Design review of a nanobody against a YjbQ family protein

The target was a YjbQ family protein from Pseudomonadota, or possibly one domain of it. The site comprised a strand at its N-terminus and a neighbouring helix.

Target sequence: MRQCFDELTIHTRGHSMHLITQAVGGTIQHSGIQQGICQLSCLHTSASLVVQENASLDVQTDLLAFLDHLAPMEAGRYTHDLEGLDDMPAHLKTVLTQTHLSLSIRHGQLVLGQWQGIFLLEHRQQGSHRRIQVHIIGGD

Starting nanobody: QVQLVESGGGLVQPGRSLRLSCAASGYPIGNSGMAWYRQAPGKQRELVASIFINGYKNYADSVKGRFTISRDNGKNTVYLQMNSLKPEDTAVYYCNVISRDYWGQGTQVTVSS

Predicted structure:
């Protein structure tokens, strides 16, 4: 059983979804691991991960709008307000999505449905450098 | 701004050794996997070796036992020790941050009599 670690740094645009499927796939390809598990960890509390449809920008627009509806930027709404209007909403959106993803590897590739992509969600209004750890465990 | 600078290439006779270096600036290489690629004339770029954060290494079958990838995080440098060189190892060798757009300019290795 082999293990390897890599870290992705994604330069995000604010309030957006970033497709990272190819970056994760590249790490798997460089490992030479053919069968196993790829675990992703988002190392932030104001950004998160989802597996979602990769074919339509309308889906992405609607997803972001839905999260804004659930955790709006409104003055006076949250007791934690020292770090700007978008800080507590970003924490809440992260709670509603995922910090970790576990994905299967077969034949040296991620197991994803045809319409699935791996996305990093940037919940802050300004872009940032977001770190995602890639941990692969597997073999041949 | 991230830069990768390969060095150590040259013209050598078959059976000899070379050590390639890749010095990185603007990026701490200890935070990611690193790789060496090569491209021979008229061929596609191919993965030669990779090294991961925990020291796990992977090699192309054609270089196993002859090439060794290593890194020095304190010097922000990755190395490729190439022993028992063959004419088919002739290529431009590139350093890369795995799965990212950070590439070096390459260094030429020519193995010929």
């Amino acid at each position: 059983m082999r293990q390897c670690f890599d870290e992705l740094t994604i330069h995000t645009r604010g309030h957006s979804m970033h497709l990272i499927t190819q970056a994760v796939g590249g790490t798997i390809q460089h490992s030479g691991i053919q069968q196993g598990i790829c675990q992703l960890s988002c190392l932030h509390t104001s950004a998160s991960l989802v597996v979602q449809e990769n074919a339509s920008l309308d889906v992405q627009t609607d997803l972001l709008a839905f999260l804004d509806h659930l955790a709006p930027m409104e003055a006076g709404r949250y007791t934690h307000d020292l770090e700007g209007l978008d800080d507590m909403p970003a924490h809440l959106k992260t709670v509603l999505t995922q910090t970790h993803l576990s994905l299967s590897i077969r034949h040296g590739q991620l197991v994803l449905g045809q319409w699935q992509g791996i996305f990093l969600l940037e919940h802050r209004q300004q872009g940032s450098h977001r770190r995602i750890q890639v941990h692969i465990i597997g073999g041949d | 701004q991230v830069q990768l600078v390969e060095s150590g290439g040259g013209l050598v006779q078959p059976g000899r050794s070379l050590r390639l270096s890749c010095a990185a600036s603007g990026y701490p290489i200890g935070n990611s996997g690193m790789a060496w690629y090569r491209q021979a004339p008229g061929k596609q770029r191919e993965l030669v070796a990779s090294i991961f954060i925990n020291g796990y290494k992977n090699y192309a079958d054609s270089v196993k036992g002859r090439f060794t990838i290593s890194r020095d995080n304190g010097k922000n440098t990755v190395y490729l020790q190439m022993n028992s060189l063959k004419p088919e190892d002739t290529a431009v060798y590139y350093c890369n941050v795995i799965s990212r757009d950070y590439w070096g300019q390459g260094t030429q290795v020519t193995v010929s009599s």

All structures and binding effects described here were computed, not measured. Numbering runs sequentially along each chain, not by an antibody scheme, and residues are the nanobody's unless marked as the target's.

In the starting model, CDR2 lay along the target strand, with I53 hydrogen-bonded backbone to backbone with target F5. Y37, L47, S50, F52, N58 and I98 gathered around target H30 on the helix.

1. G33H, S50T and S99Y together scored far below the starting design. G33 had made a backbone hydrogen bond to target D6, S50 had bonded to the backbone of target H30, and S99 had grazed the helix. The mutant could not be placed reliably. Each swap added bulk, so crowding was plausible, but none could be singled out.

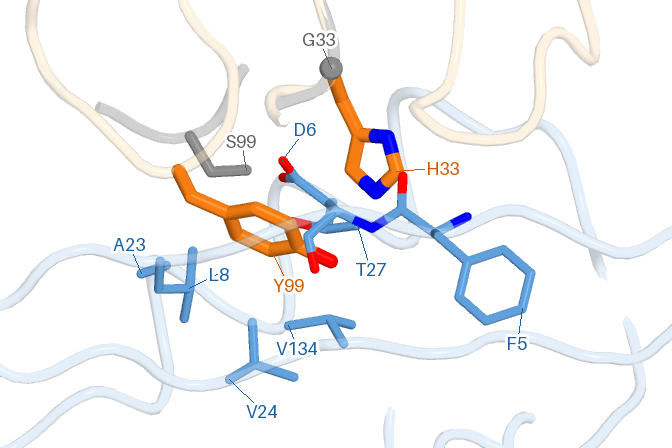
S99Y and G33H overlaid on the earlier pose, with old side chains gray, new ones orange and target residues, including D6, A23 and T27, blue. Each close-up shows one of several predicted models, with close polar atoms joined by dashes; only those that persist from model to model count as bonds in the text.

2. S50D, Y56F and I98S were predicted to be strongly deleterious. Y56 had hydrogen-bonded to target R2 and the backbone of target S31, while S50 and I98 had rested against target H30. No dependable pose emerged. Losing the tyrosine hydroxyl, burying a charge or shrinking a hydrophobic contact could each have contributed.

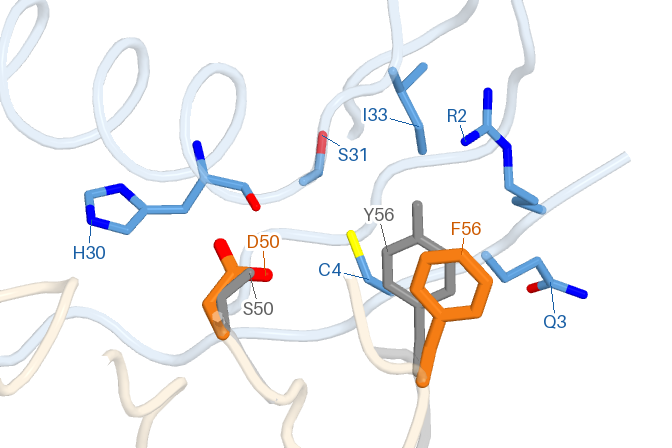
Y56F and S50D overlaid on the earlier pose, near target R2, H30 and S31.

3. I53L was predicted to be neutral, and the starting design remained the running best. Leucine, similar to isoleucine in size and hydrophobicity, kept the backbone bond to target F5 and the packing against target F5 and D6. S32 gained a hydrogen bond to target D6 without evident benefit.

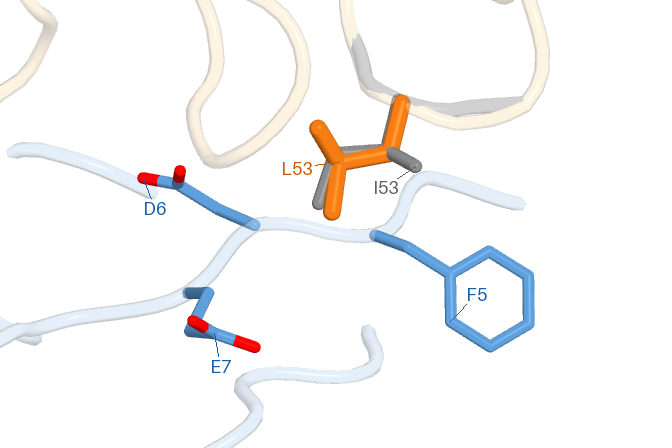
I53L beside target F5, D6 and E7.

4. For Y27L, F52H and Y102R, the predicted effect was large and negative. Neither tyrosine had touched the target consistently, whereas F52 had bridged strand and helix across target C4, F5, H30 and S31. The mutant's placement was uncertain. A more polar ring at that central spot was the likeliest cause, though it was not tested alone.

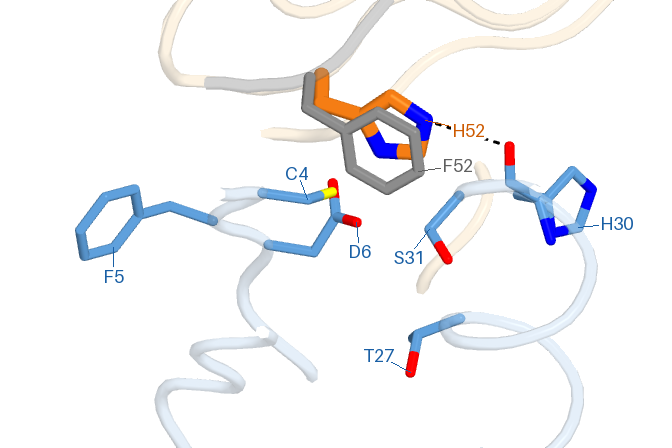
F52H among target C4, F5, H30 and S31.

5. The mutant with S32R, Y56F and I98L was much inferior by the score. Where S32 had hardly reached the target, R32 formed a salt bridge with target D6 and bonded to the backbone of target E7. L98 still met target H30. F56 kept most of its packing but lost the hydrogen bonds to target R2 and S31, which may have outweighed the new contacts.

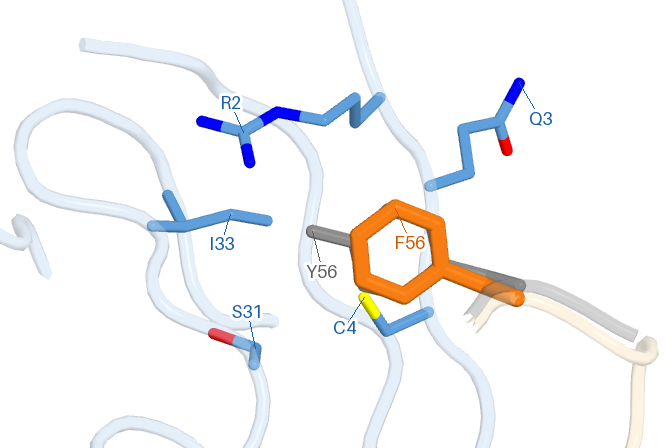
Y56F beside target R2, C4 and S31.

6. N54D, Y56A and S99A were expected to hurt greatly. N54 had bonded to the backbone of target Q3, Y56 had covered target R2, Q3, C4 and S31, and S99 had been marginal. The model found no trustworthy arrangement, perhaps because aspartate cannot donate asparagine's hydrogen bond and alanine cannot fill a ring's space.

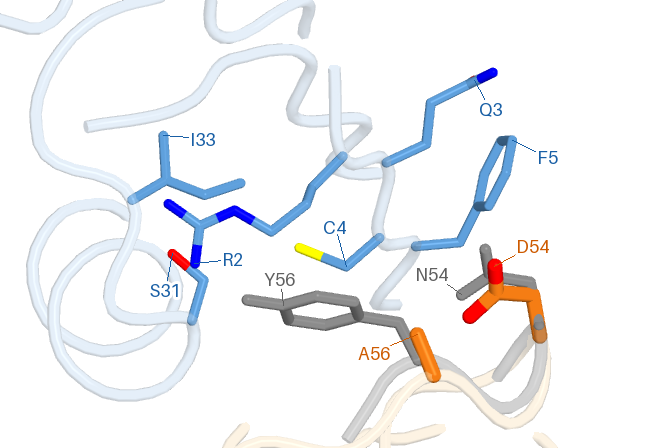
Y56A and N54D overlaid on the earlier pose, near target R2, Q3, F5 and S31.

7. I53H, I98Y and S99Q scored far below the running best. The isoleucines had supplied nonpolar packing, I53 against target F5 and D6 and I98 against target H30. More polar rings may have suited these spots poorly, but without a reliable pose the cause stayed open.

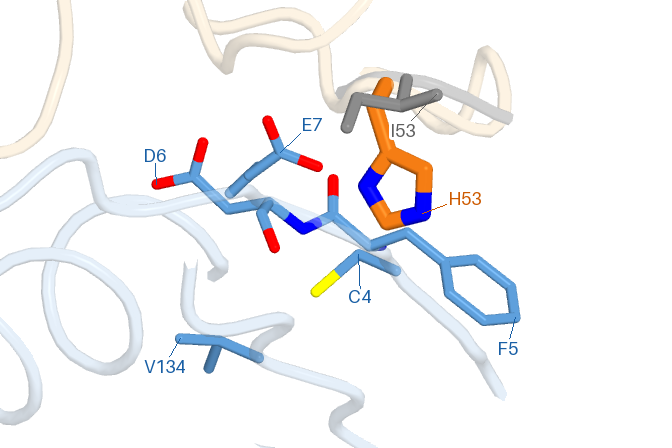
I53H overlaid on the earlier pose, near target F5, D6 and E7.

8. N31E, I53L and I98F scored above the starting design, and this mutant became the running best. E31, like N31, only brushed target E7, and L53 preserved the strand contacts. F98 reached target D6 as well as H30, while F52 gained packing against target T27. A ring spanning strand and helix offered a plausible explanation, although I98F was not isolated.

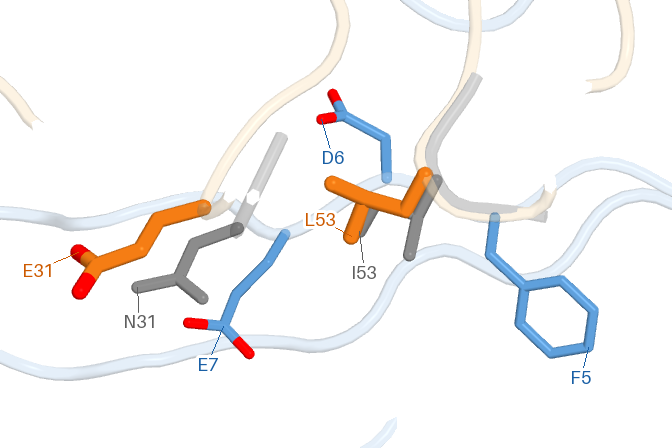
I53L and N31E with target F5, D6 and E7.

9. The predicted effect of S32Y, L53Y and F98L was strongly negative. In the running best, S32 had hydrogen-bonded to target D6, L53 had paired with target F5, and F98 had spanned target D6 and H30. The mutant settled into no convincing pose, possibly because of added bulk along the strand or the missing ring at 98.

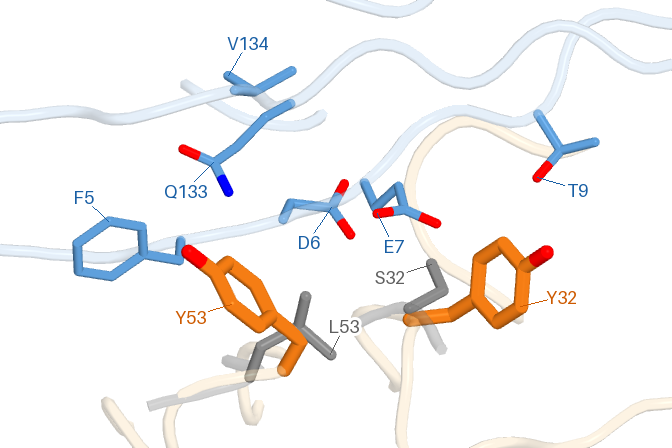
L53Y and S32Y overlaid on the earlier pose, near target F5, D6, E7 and T9.

10. F52E, L53I and S99P were predicted to be highly deleterious. F52 had touched target C4, F5, D6, T27, H30 and S31, and S99 had bonded to the backbone of target A23 and T27. New contacts could not be assigned with confidence. L53I merely reversed a previously neutral swap, so suspicion fell on a buried glutamate or a proline unable to donate hydrogen bonds.

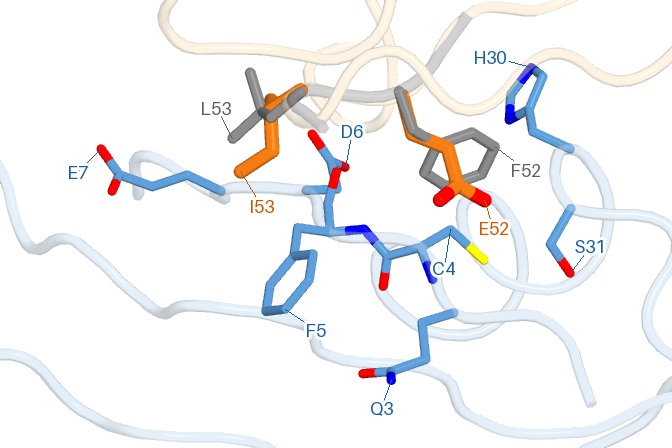
F52E and L53I overlaid on the earlier pose, near target C4, F5, D6 and H30.

11. E31N was expected to help, giving a new running best that retained I53L and I98F. Both side chains only skimmed target E7, so contacts did not explain the gain. Removing a negative charge near the acidic target D6 and E7 may have eased repulsion.

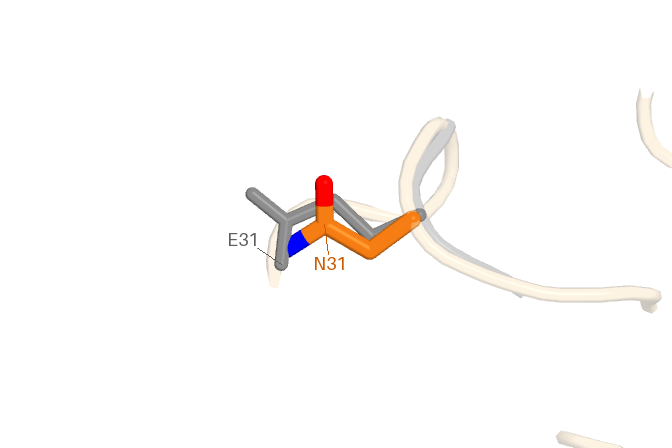
E31N, with no target residue close enough to be drawn.

12. L53T, N54R and F98L made a mutant far inferior by the score. L53 and N54 had both lain against target F5, with N54 bonding to the backbone of target Q3 and F5, and F98 had contacted target D6 and H30. No credible pose was obtained. Disturbed strand pairing and loss of the ring were both possible causes.

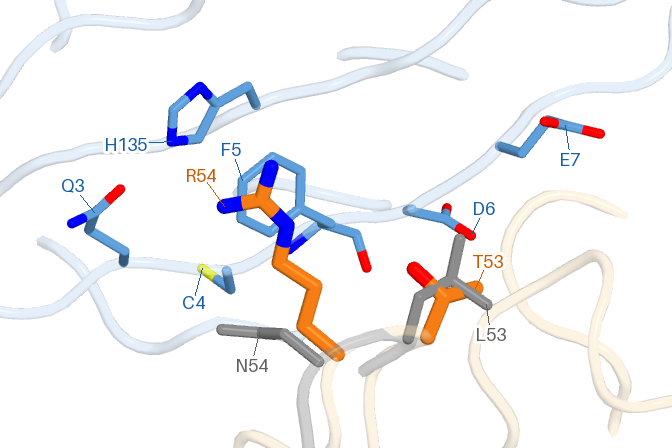
N54R and L53T overlaid on the earlier pose, near target Q3, F5 and D6.

13. S32Y scored below the running best. Serine had lightly touched target D6 and E7, whereas tyrosine extended to hydrogen-bond with target T9. That added contact did not account for the decline; a large side chain may have been awkward to accommodate here.

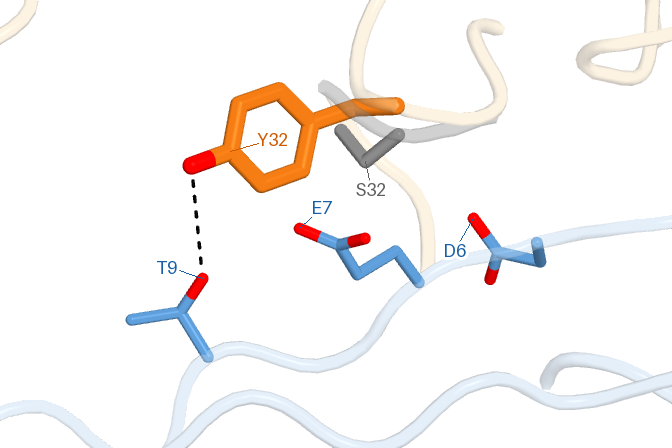
S32Y with target D6, E7 and T9.

14. F98S was expected to hurt severely. Serine hydrogen-bonded to target D6 but gave up the packing against target D6 and H30, and a new contact between A35 and target H30 did not compensate. This single swap suggested that a broad packing surface mattered more here than a polar bond.

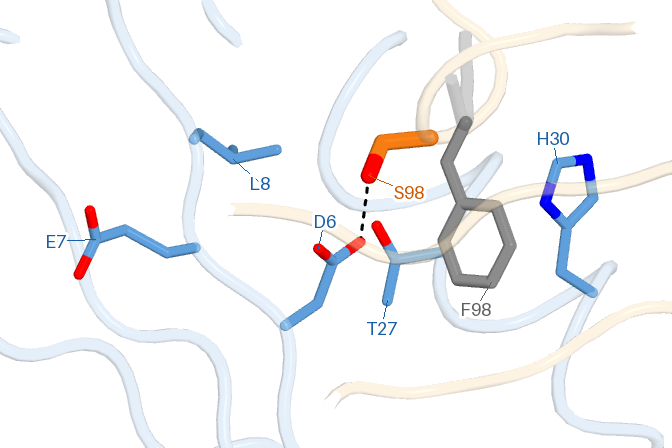
F98S near target D6, T27 and H30.

15. Y56W was predicted to be deleterious. Tryptophan still lay against target R2 and C4 but lost the hydrogen bond to target R2 and all contact with target S31. F52 also stopped packing against target D6. The tyrosine hydroxyl probably mattered, consistent with the earlier mutants carrying phenylalanine or alanine here.

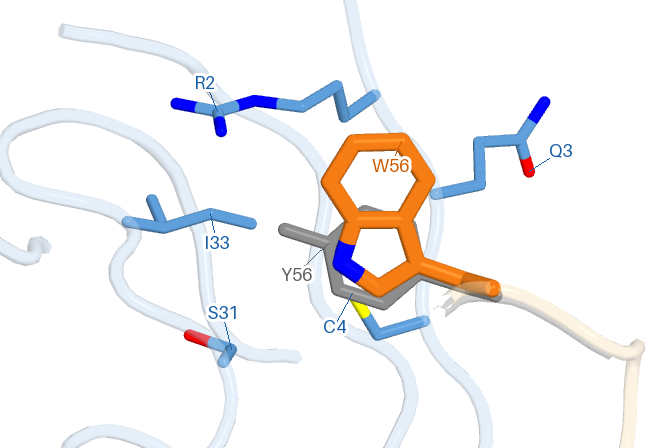
Y56W beside target R2, C4 and S31.

The best design overall was mutant 11, which differed from the start by I53L and I98F. It scored far above the starting nanobody, and its interface was predicted with confidence.

Final nanobody: QVQLVESGGGLVQPGRSLRLSCAASGYPIGNSGMAWYRQAPGKQRELVASIFLNGYKNYADSVKGRFTISRDNGKNTVYLQMNSLKPEDTAVYYCNVFSRDYWGQGTQVTVSS

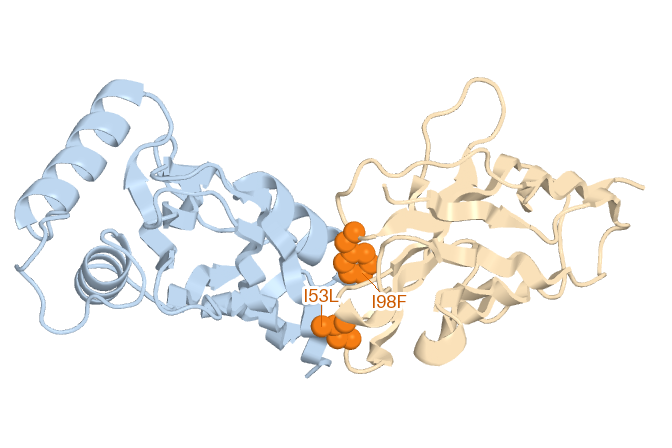
The final complex, with the target pale blue, the nanobody pale orange and the side chains changed by I53L and I98F as orange spheres.

The predictions favored a binder that gripped strand and helix together. F52 and F98 supplied nonpolar rings reaching both. Along the target strand, the preference was for leucine or isoleucine at 53, a hydrogen-bonding asparagine at 54, and tyrosine at 56 to link target R2 and S31. Y37, L47 and N58 lined target H30 but were never varied, while the small G33 and S50 were changed only in combinations that scored poorly. Single swaps argued against glutamate at 31, tyrosine at 32, tryptophan at 56 and especially serine at 98. Polar or charged replacements at 52 and 53 also looked worth avoiding, though that evidence came only from combined swaps.